# Antibody Fv variants against a DUF1566 domain-containing protein from Campylobacter concisus

Target sequence: HAEELSTACYRDNDKNVVICSEKKLGRLMWQDEKQSFQGTWEQAQEYCKIVNLAGYRDWRLPTETELLSITERSNPALNTAFKYIADPKYSDYWSQTKYAIGSSYPWFVGFSLGYAGWNCVYCRLFVRCVRQY

Starting heavy (HC) and light (LC) chains, each numbered sequentially: VH: QVQLVQSGAEVKKPGSSVKVSCKASGGTSSNYVISWVRQAPGQGLEWMGGIFLLLEKPNYAQKFQGRVTITADESTSTAYMELSSLRSEDTAVYYCARHDVGPRYFEFWGQGTLVTVSS VL: DIVMTQSPDSLAVSLGERATINCKSSQSLFHRTMQKNLLAWYQQKPGQPPKLLIYWASTRESGVPDRFSGSGSGTDFTLTISSLQAEDVAVYYCQQYLSRLLTFGQGTKVEIK

Structure prediction before any mutation:
């Protein structure tokens, strides 16, 4: 039986956060609220700076690698500790990681299909903020 | 300039396992996936799974879940595919192929490893 | 799973003539956010690994001759070789990468008539 690896995560239902431990990334606390912010890449970065959740104000936009760490084989392709996803069929989430060719192409991760992409600087995508725990 | 070099051909008996290696060279980061694609004689291409090298995190095709184990050693840029409980229909050329963590088209391919399963 | 169906299974074309290979997917390959069709074409010659020809349905990979072109959108895609050369004898595969469960068409063998 081949083992399907996933990031170890658990949800704090009182605080609406998910805490994940990953060997290379350490412990991360993720926003998991019913309402997901949606905006341009610039708006997404500013949104995470102002989030006050679980008594913390040091939230940020995740890197592409951090978002990929919470993907799963499930449908939607999001770790099952998470309670909320904006739209399970079309949920693309911004990352802070910039595409190496030109500065106008930030990365995003889609959880309907579990992949990363770019070429959508002016699109309004969803946001799931993260912080180091 | 990316190159993928695979381990050599193997002859195996039914019920045994095989482990094929794929070493990547010509890059400066581990932000890519090594996938395994097999091709039985006279047949088409079949994706088996892959591994995100940076996180050493595998993903498997449903058909191979439970029989395939894909691992990696990021420090040597080497991925491994182990297929267990071999059957004669597992006779195939096994390719590794590389794509970035974005869209999953295969820009770079290894030379292929023939695995023959015969009694 | 997204099923990829190619037609024809084999094709014989005279040197210098046009070869046309069709690929149909069981669901649309258009990604709304990227505004791209997530389909690739590969060429595989005997004894060799596949070689990427086209990605995003119509973008030619570096080093691929201009005679190869991809077209189509949604569920219907076409690979065209505008003037078949001897070295183009191969099996051609389409592949979708919209789903994380990657799938290939069954292949189309192109031969010289």
């Amino acid at each position: 039986h081949a083992e399907e690896l996933s990031t170890a995560c658990y949800r704090d239902n009182d605080k609406n956060v998910v805490i994940c431990s990953e060997k290379k990334l350490g412990r991360l606390m993720w926003q998991d609220e019913k309402q997901s912010f949606q905006g341009t890449w610039e708006q997404a970065q500013e949104y995470c700076k102002i989030v006050n959740l679980a008594g913390y104000r040091d939230w940020r936009l995740p890197t592409e690698t951090e978002l990929l760490s919470i993907t799963e084989r499930s449908n939607p392709a999001l770790n099952t500790a998470f309670k909320y996803i904006a739209d399970p069929k079309y949920s693309d989430y911004w990352s802070q990681t910039k595409y190496a060719i030109g500065s106008s192409y930030p990365w995003f991760v889609g959880f309907s299909l579990g992949y990363a992409g770019w070429n959508c600087v002016y699109c309004r995508l969803f946001v799931r903020c993260v912080r180091q725990y | 300039q990316v190159q993928l070099v695979q381990s050599g051909a193997e002859v195996k008996k039914p019920g045994s396992s095989v482990k094929v290696s794929c070493k990547a060279s010509g890059g400066t980061s581990s932000n890519y996936v090594i996938s395994w694609v097999r091709q039985a004689p006279g047949q088409g291409l079949e994706w088996m799974g892959g591994i995100f090298l940076l996180l050493e995190k595998p993903n498997y095709a449903q058909k191979f879940q439970g029989r395939v184990t894909i691992t990696a050693d990021e420090s040597t840029s080497t991925a491994y595919m182990e297929l267990s409980s071999l059957r004669s229909e597992d006779t195939a050329v096994y390719y590794c192929a590389r794509h970035d963590v974005g869209p999953r088209y295969f820009e770079f391919w290894g030379q292929g490893t023939l695995v023959t399963v015969s009694s | 799973d997204i099923v990829m169906t190619q037609s024809p299974d084999s094709l014989a074309v005279s040197l210098g003539e046009r070869a046309t290979i069709n690929c149909k997917s069981s669901q649309s390959l258009f990604h709304r956010t990227m505004q791209k069709n997530l389909l690739a074409w590969y060429q595989q010659k005997p004894g060799q690994p596949p070689k990427l020809l086209i990605y995003w349905a119509s973008t030619r990979e570096s080093g691929v001759p201009d005679r190869f072109s991809g077209s189509g959108s949604g569920t219907d895609f076409t690979l065209t070789i505008s003037s078949l050369q001897a070295e183009d004898v191969a099996v051609y595969y389409c592949q979708q990468y919209l789903s994380r469960l990657l799938t290939f068409g069954q292949g189309t063998k192109v031969e010289i008539k």

All structures and binding outcomes here were computational predictions, and none was measured.

## 1. HC P103R + HC R104S

In CDR-H3, HC P103 rested against target W118, and HC R104 hydrogen-bonded to the backbone of target G114. The pair was predicted to be tolerated, and the starting design remained the running best. HC R103 reached target Y99 with a hydrogen bond, while HC S104 made no stable contact, so gains and losses may have balanced.

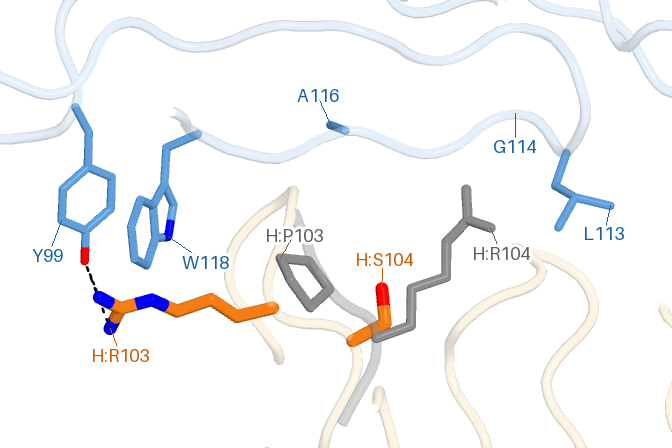
HC P103R + HC R104S near target Y99, G114 and W118, with old side chains gray, new ones orange and target residues blue. These views use one predicted model apiece and draw its polar contacts as dashes; the description keeps to bonds found in a majority of the models.

## 2. HC P103V

The proline beside target W118 was next replaced alone. This variant scored below the running best and could not be placed reliably on the target. Since arginine had been accepted here alongside HC R104S, valine's branching near the backbone may have suited the loop poorly.

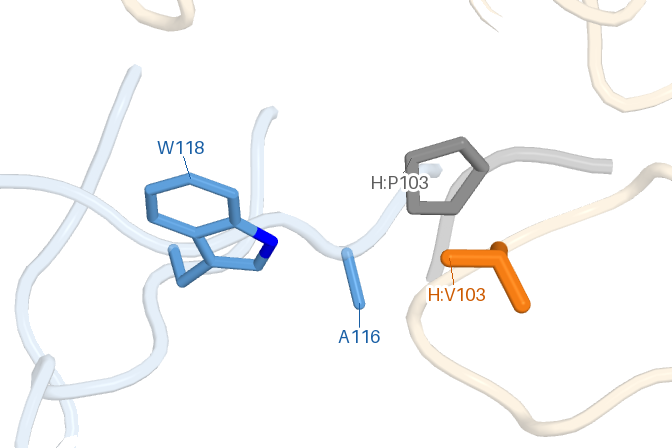
HC P103V near target A116 and W118.

## 3. HC G102Y + LC L98E

HC G102 grazed target W107 and A116, and LC L98 in CDR-L3 lay against target L113. The combination was predicted to be damaging. No dependable binding geometry emerged; crowding by tyrosine or a charge beside the hydrophobic leucine could each have been responsible.

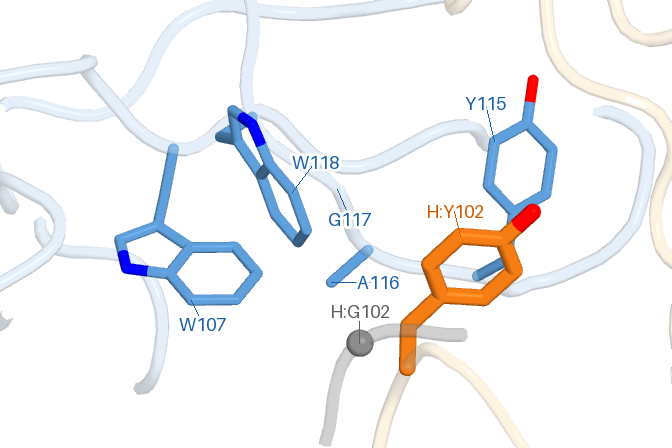
HC G102Y near target W107, A116 and G117.

## 4. HC P103V + HC R104F

These mutations replaced the residues contacting target W118 and G114. By the model, the variant was less likely to bind, and its placement was uncertain. HC P103V had been damaging alone, so phenylalanine evidently offered no rescue.

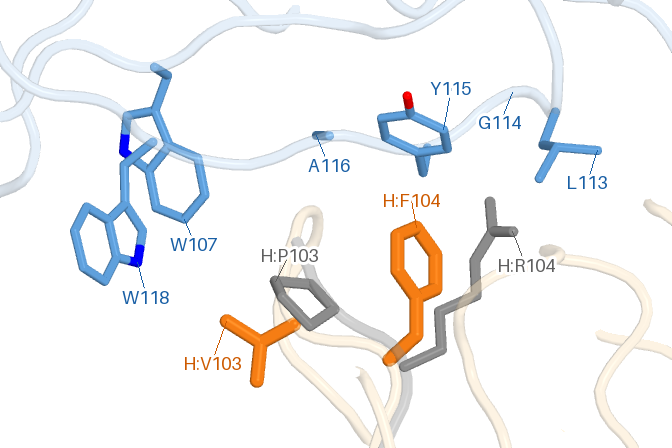
HC P103V + HC R104F near target G114 and W118.

## 5. LC R100F

LC R100 in CDR-L3 hydrogen-bonded to the backbone of target E72 and R73 and lay against target R73 and L113. The mutation was predicted to be advantageous, and the variant became the running best. Phenylalanine settled against target L113 and G114, and LC M34 gained contact with target W118. Removing a positive charge beside target R73 may have outweighed the lost hydrogen bonds.

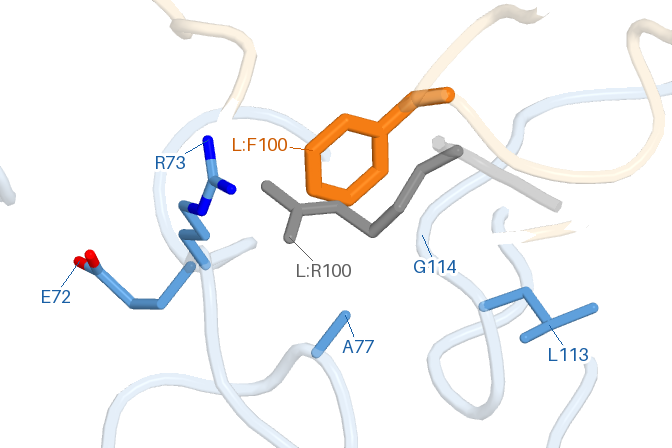
LC R100F near target R73, L113 and G114.

## 6. HC L54F + HC V101I

HC L54 in CDR-H2 and HC V101 in CDR-H3 touched target helix residues T65 and L68, respectively. The variant scored level with the running best and was not retained. HC F54 added packing and a backbone hydrogen bond to target K24, and HC I101 reached target E64. However, HC L55 and E56 stopped packing against target K24, perhaps cancelling the gain.

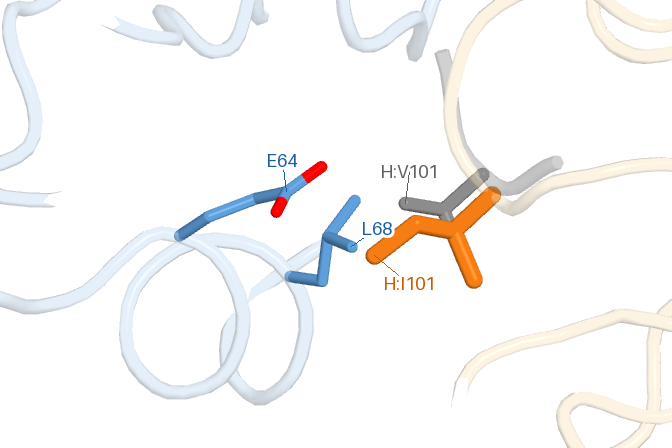
HC V101I near target E64 and L68.

## 7. LC H31I + LC F100N

LC H31 in CDR-L1 contacted target F108 and hydrogen-bonded to target Y115, while LC F100 met target L113 and G114. Both mutations together were predicted to be tolerated, leaving the running best unchanged. Isoleucine kept only packing with target Y115. Asparagine hydrogen-bonded to the backbone at target E72 and, through its own backbone, at L113, which may have compensated.

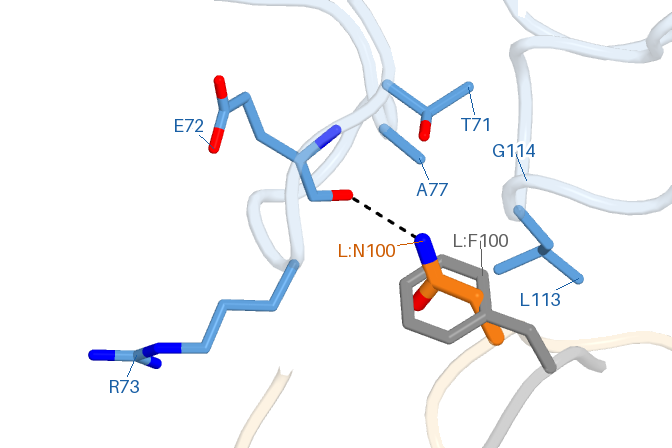
LC F100N near target E72, L113 and G114.

## 8. HC L55N + HC V101I

HC L55 nestled among target E22, K24, L25, T65 and S69, and HC V101 touched target L68. This variant scored far below the running best and had no reliable placement. Because HC V101I had been tolerated in variant 6, the likelier cause was a polar asparagine where leucine had supplied hydrophobic packing.

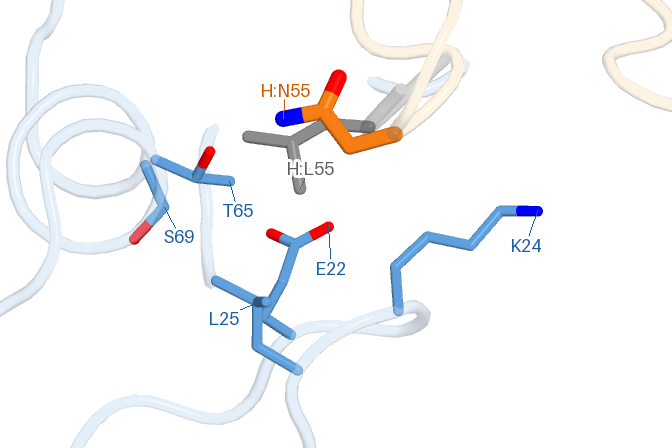
HC L55N, overlaid on the earlier design's pose, near target L25, T65 and S69.

## 9. HC L54I + LC F100W

HC L54 touched target T65, and LC F100 lay against target L113 and G114. By the model, the variant was about as likely to bind as the running best, which was kept. Isoleucine only brushed target K24 and T65. Tryptophan leaned on target R73 and formed a backbone hydrogen bond with target L113, apparently exchanging contacts without net benefit.

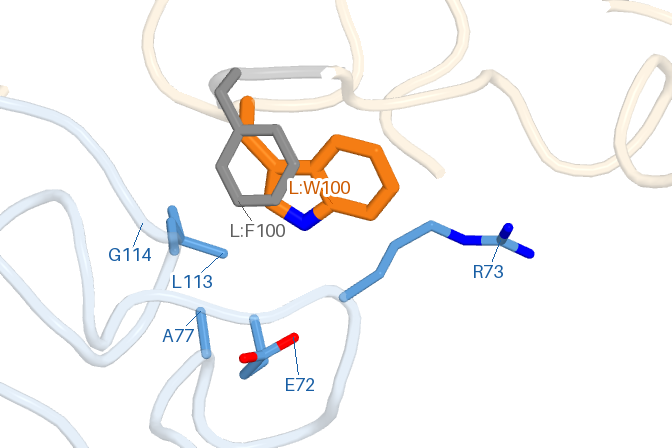
LC F100W near target R73, L113 and G114.

## 10. HC L54Y + LC S99T

HC L54 contacted target T65, while LC S99 in CDR-L3 skimmed target L113. The pair was predicted to be neutral and was not carried forward. Tyrosine engaged target K24 as phenylalanine had, but the salt bridge from HC E56 to that lysine disappeared, a possible trade-off. Threonine remained peripheral.

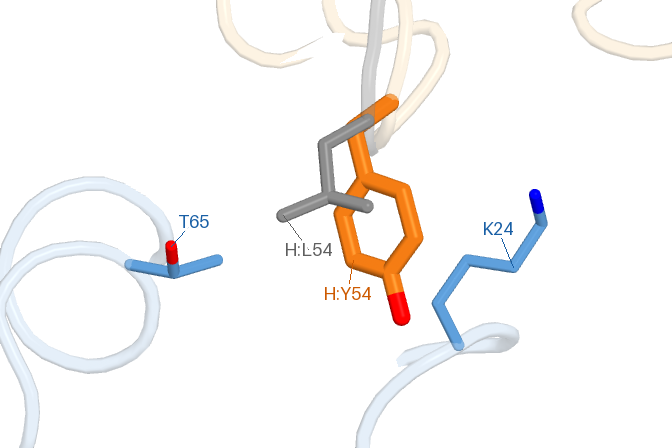
HC L54Y near target K24 and T65.

## 11. HC G102F + LC S99M

HC G102 made only light contact with target W107, A116 and G117, as did LC S99 with target L113. The combination was predicted to be severely damaging, and the complex could not be modelled with confidence. Together with variant 3, this suggested little room for a ring at HC 102, although neither variant isolated that change.

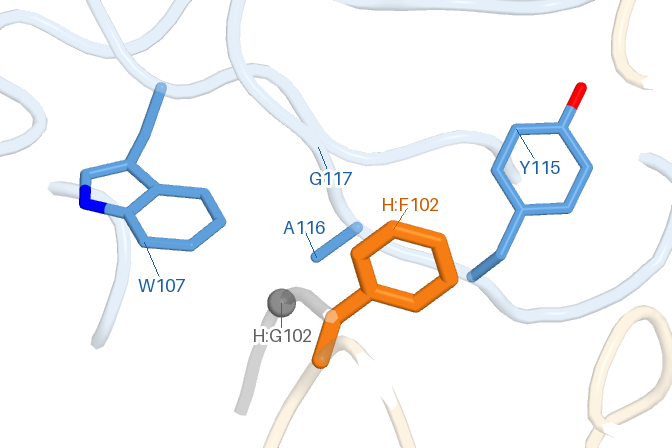
HC G102F near target W107, A116 and G117.

## 12. HC E56R + LC F100L

HC E56 in CDR-H2 formed salt bridges with target K23 and K24, and LC F100 contacted target L113 and G114. The variant was less likely to bind, by the model, and its position on the target was unresolved. Arginine facing the lysines plausibly turned attraction into repulsion, though the leucine may also have contributed.

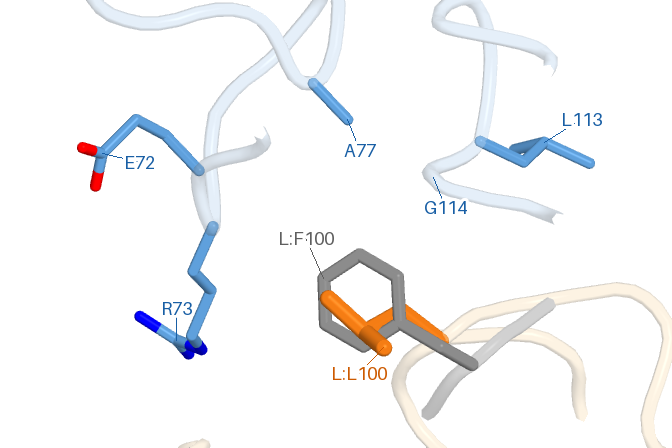
LC F100L near target R73, L113 and G114.

## 13. HC L54S + LC L101W

HC L54 lay against target T65, whereas LC L101 in CDR-L3 only just reached target R73. This variant scored above the running best and replaced it. Tryptophan spread across target E72, R73 and A77, and LC M34 and L38 gained contact with target Y115. Serine made little contact, so the broad indole ring was the more plausible source of the gain.

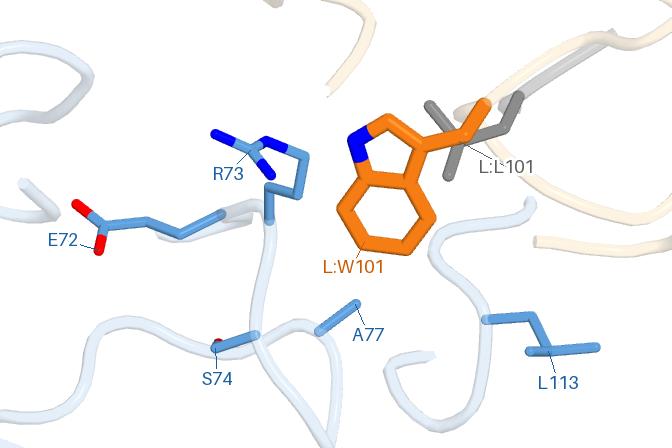
LC L101W near target E72, R73 and A77.

## 14. HC N31R + LC M34Q

HC N31 in CDR-H1 hydrogen-bonded to target E64, and LC M34 in CDR-L1 lay over target F108, Y115, G117 and W118. By the model, the variant was more likely to bind, and it became the running best. Arginine formed a salt bridge with target E64 and touched target W107. Glutamine hydrogen-bonded to target Y115 and the backbone of W118. Either improvement in polar pairing could have explained the result.

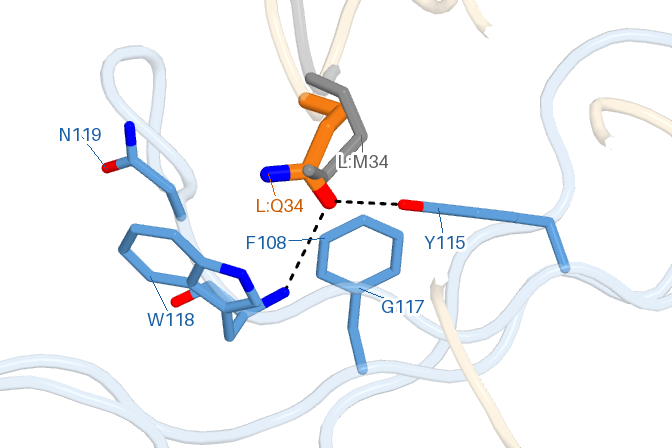
LC M34Q near target F108, Y115 and W118.

## 15. LC Q35K + LC W101L

LC Q35 in CDR-L1 had no persistent target contact, while LC W101 covered target E72, R73 and A77. The pair was predicted to be damaging. Lysine likewise made no lasting contact, and leucine retained only target R73, although LC F100 picked up E72 and A77. This supported a role for tryptophan's larger surface, without excluding an effect of the added charge.

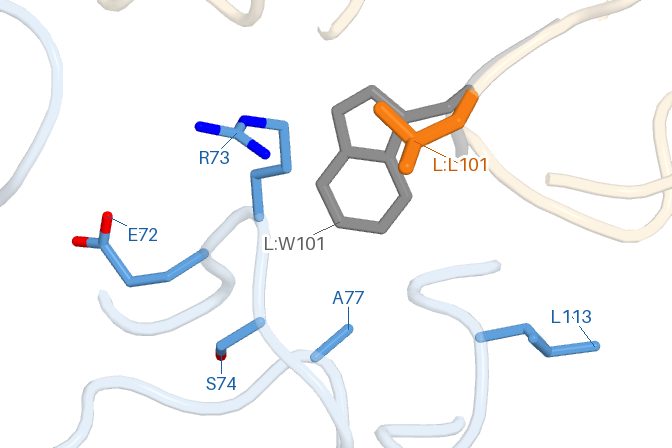
LC W101L near target E72, R73 and A77.

## 16. HC S30N + LC L98I

HC S30 in CDR-H1 did not steadily touch the target, and LC L98 rested against target L113. The variant scored above the running best and was adopted. Asparagine made no stable contact, and isoleucine kept the same partner, so the mutated residues' contacts did not explain the gain. Neighbouring LC S99 acquired packing and a hydrogen bond to the backbone of target L113, possibly through a small loop adjustment.

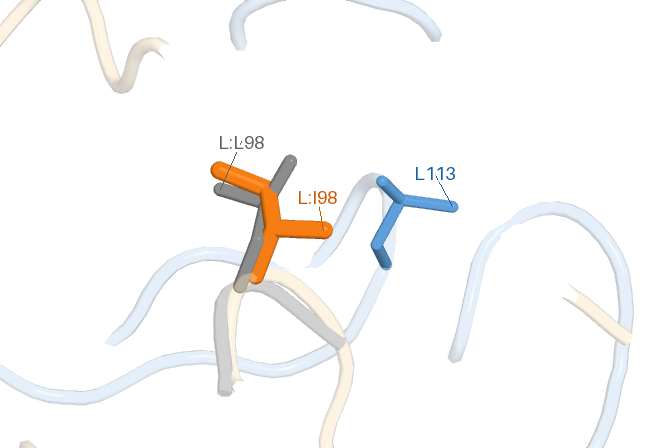
LC L98I near target L113.

## Final design and target preferences

Variant 16 was the best overall, scoring far above the starting design with a confidently predicted interface. It carried HC S30N + N31R + L54S and LC M34Q + L98I + R100F + L101W.

Final sequences: VH: QVQLVQSGAEVKKPGSSVKVSCKASGGTSNRYVISWVRQAPGQGLEWMGGIFLSLEKPNYAQKFQGRVTITADESTSTAYMELSSLRSEDTAVYYCARHDVGPRYFEFWGQGTLVTVSS VL: DIVMTQSPDSLAVSLGERATINCKSSQSLFHRTQQKNLLAWYQQKPGQPPKLLIYWASTRESGVPDRFSGSGSGTDFTLTISSLQAEDVAVYYCQQYISFWLTFGQGTKVEIK

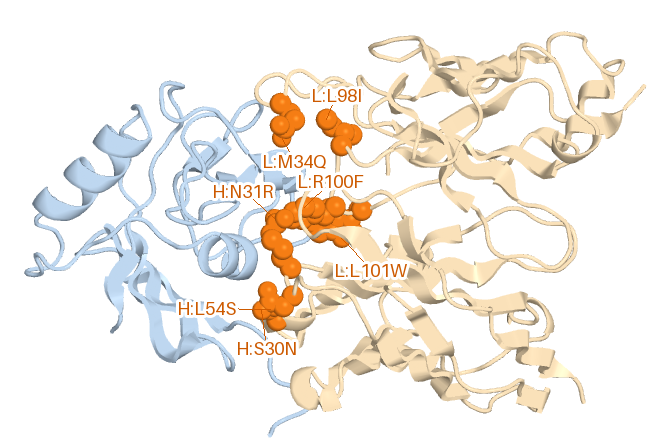
The final complex, with the target pale blue, the binder pale orange and side chains that differ from the start as orange spheres.

The predictions favored an uncharged residue at LC 100, beside target R73, L113 and G114. Phenylalanine was the only replacement tested alone, while asparagine and tryptophan were tolerated in combinations. They also favored tryptophan at LC 101 over target E72, R73 and A77, a hydrophobic residue at LC 98 against target L113, and hydrogen bonding from LC Q34 to target Y115 and W118.

On the heavy chain, the model favored leucine at HC 55 against target L25, T65 and S69, and complementary charges: HC R31 opposite target E64, and HC E56 opposite target K23 and K24. HC 54 accepted varied side chains. Valine at HC 103 was predicted to be damaging on its own. Evidence from paired mutations also argued against aromatic rings at HC 102, asparagine at HC 55, a positive charge at HC 56, glutamate at LC 98 and leucine at LC 101.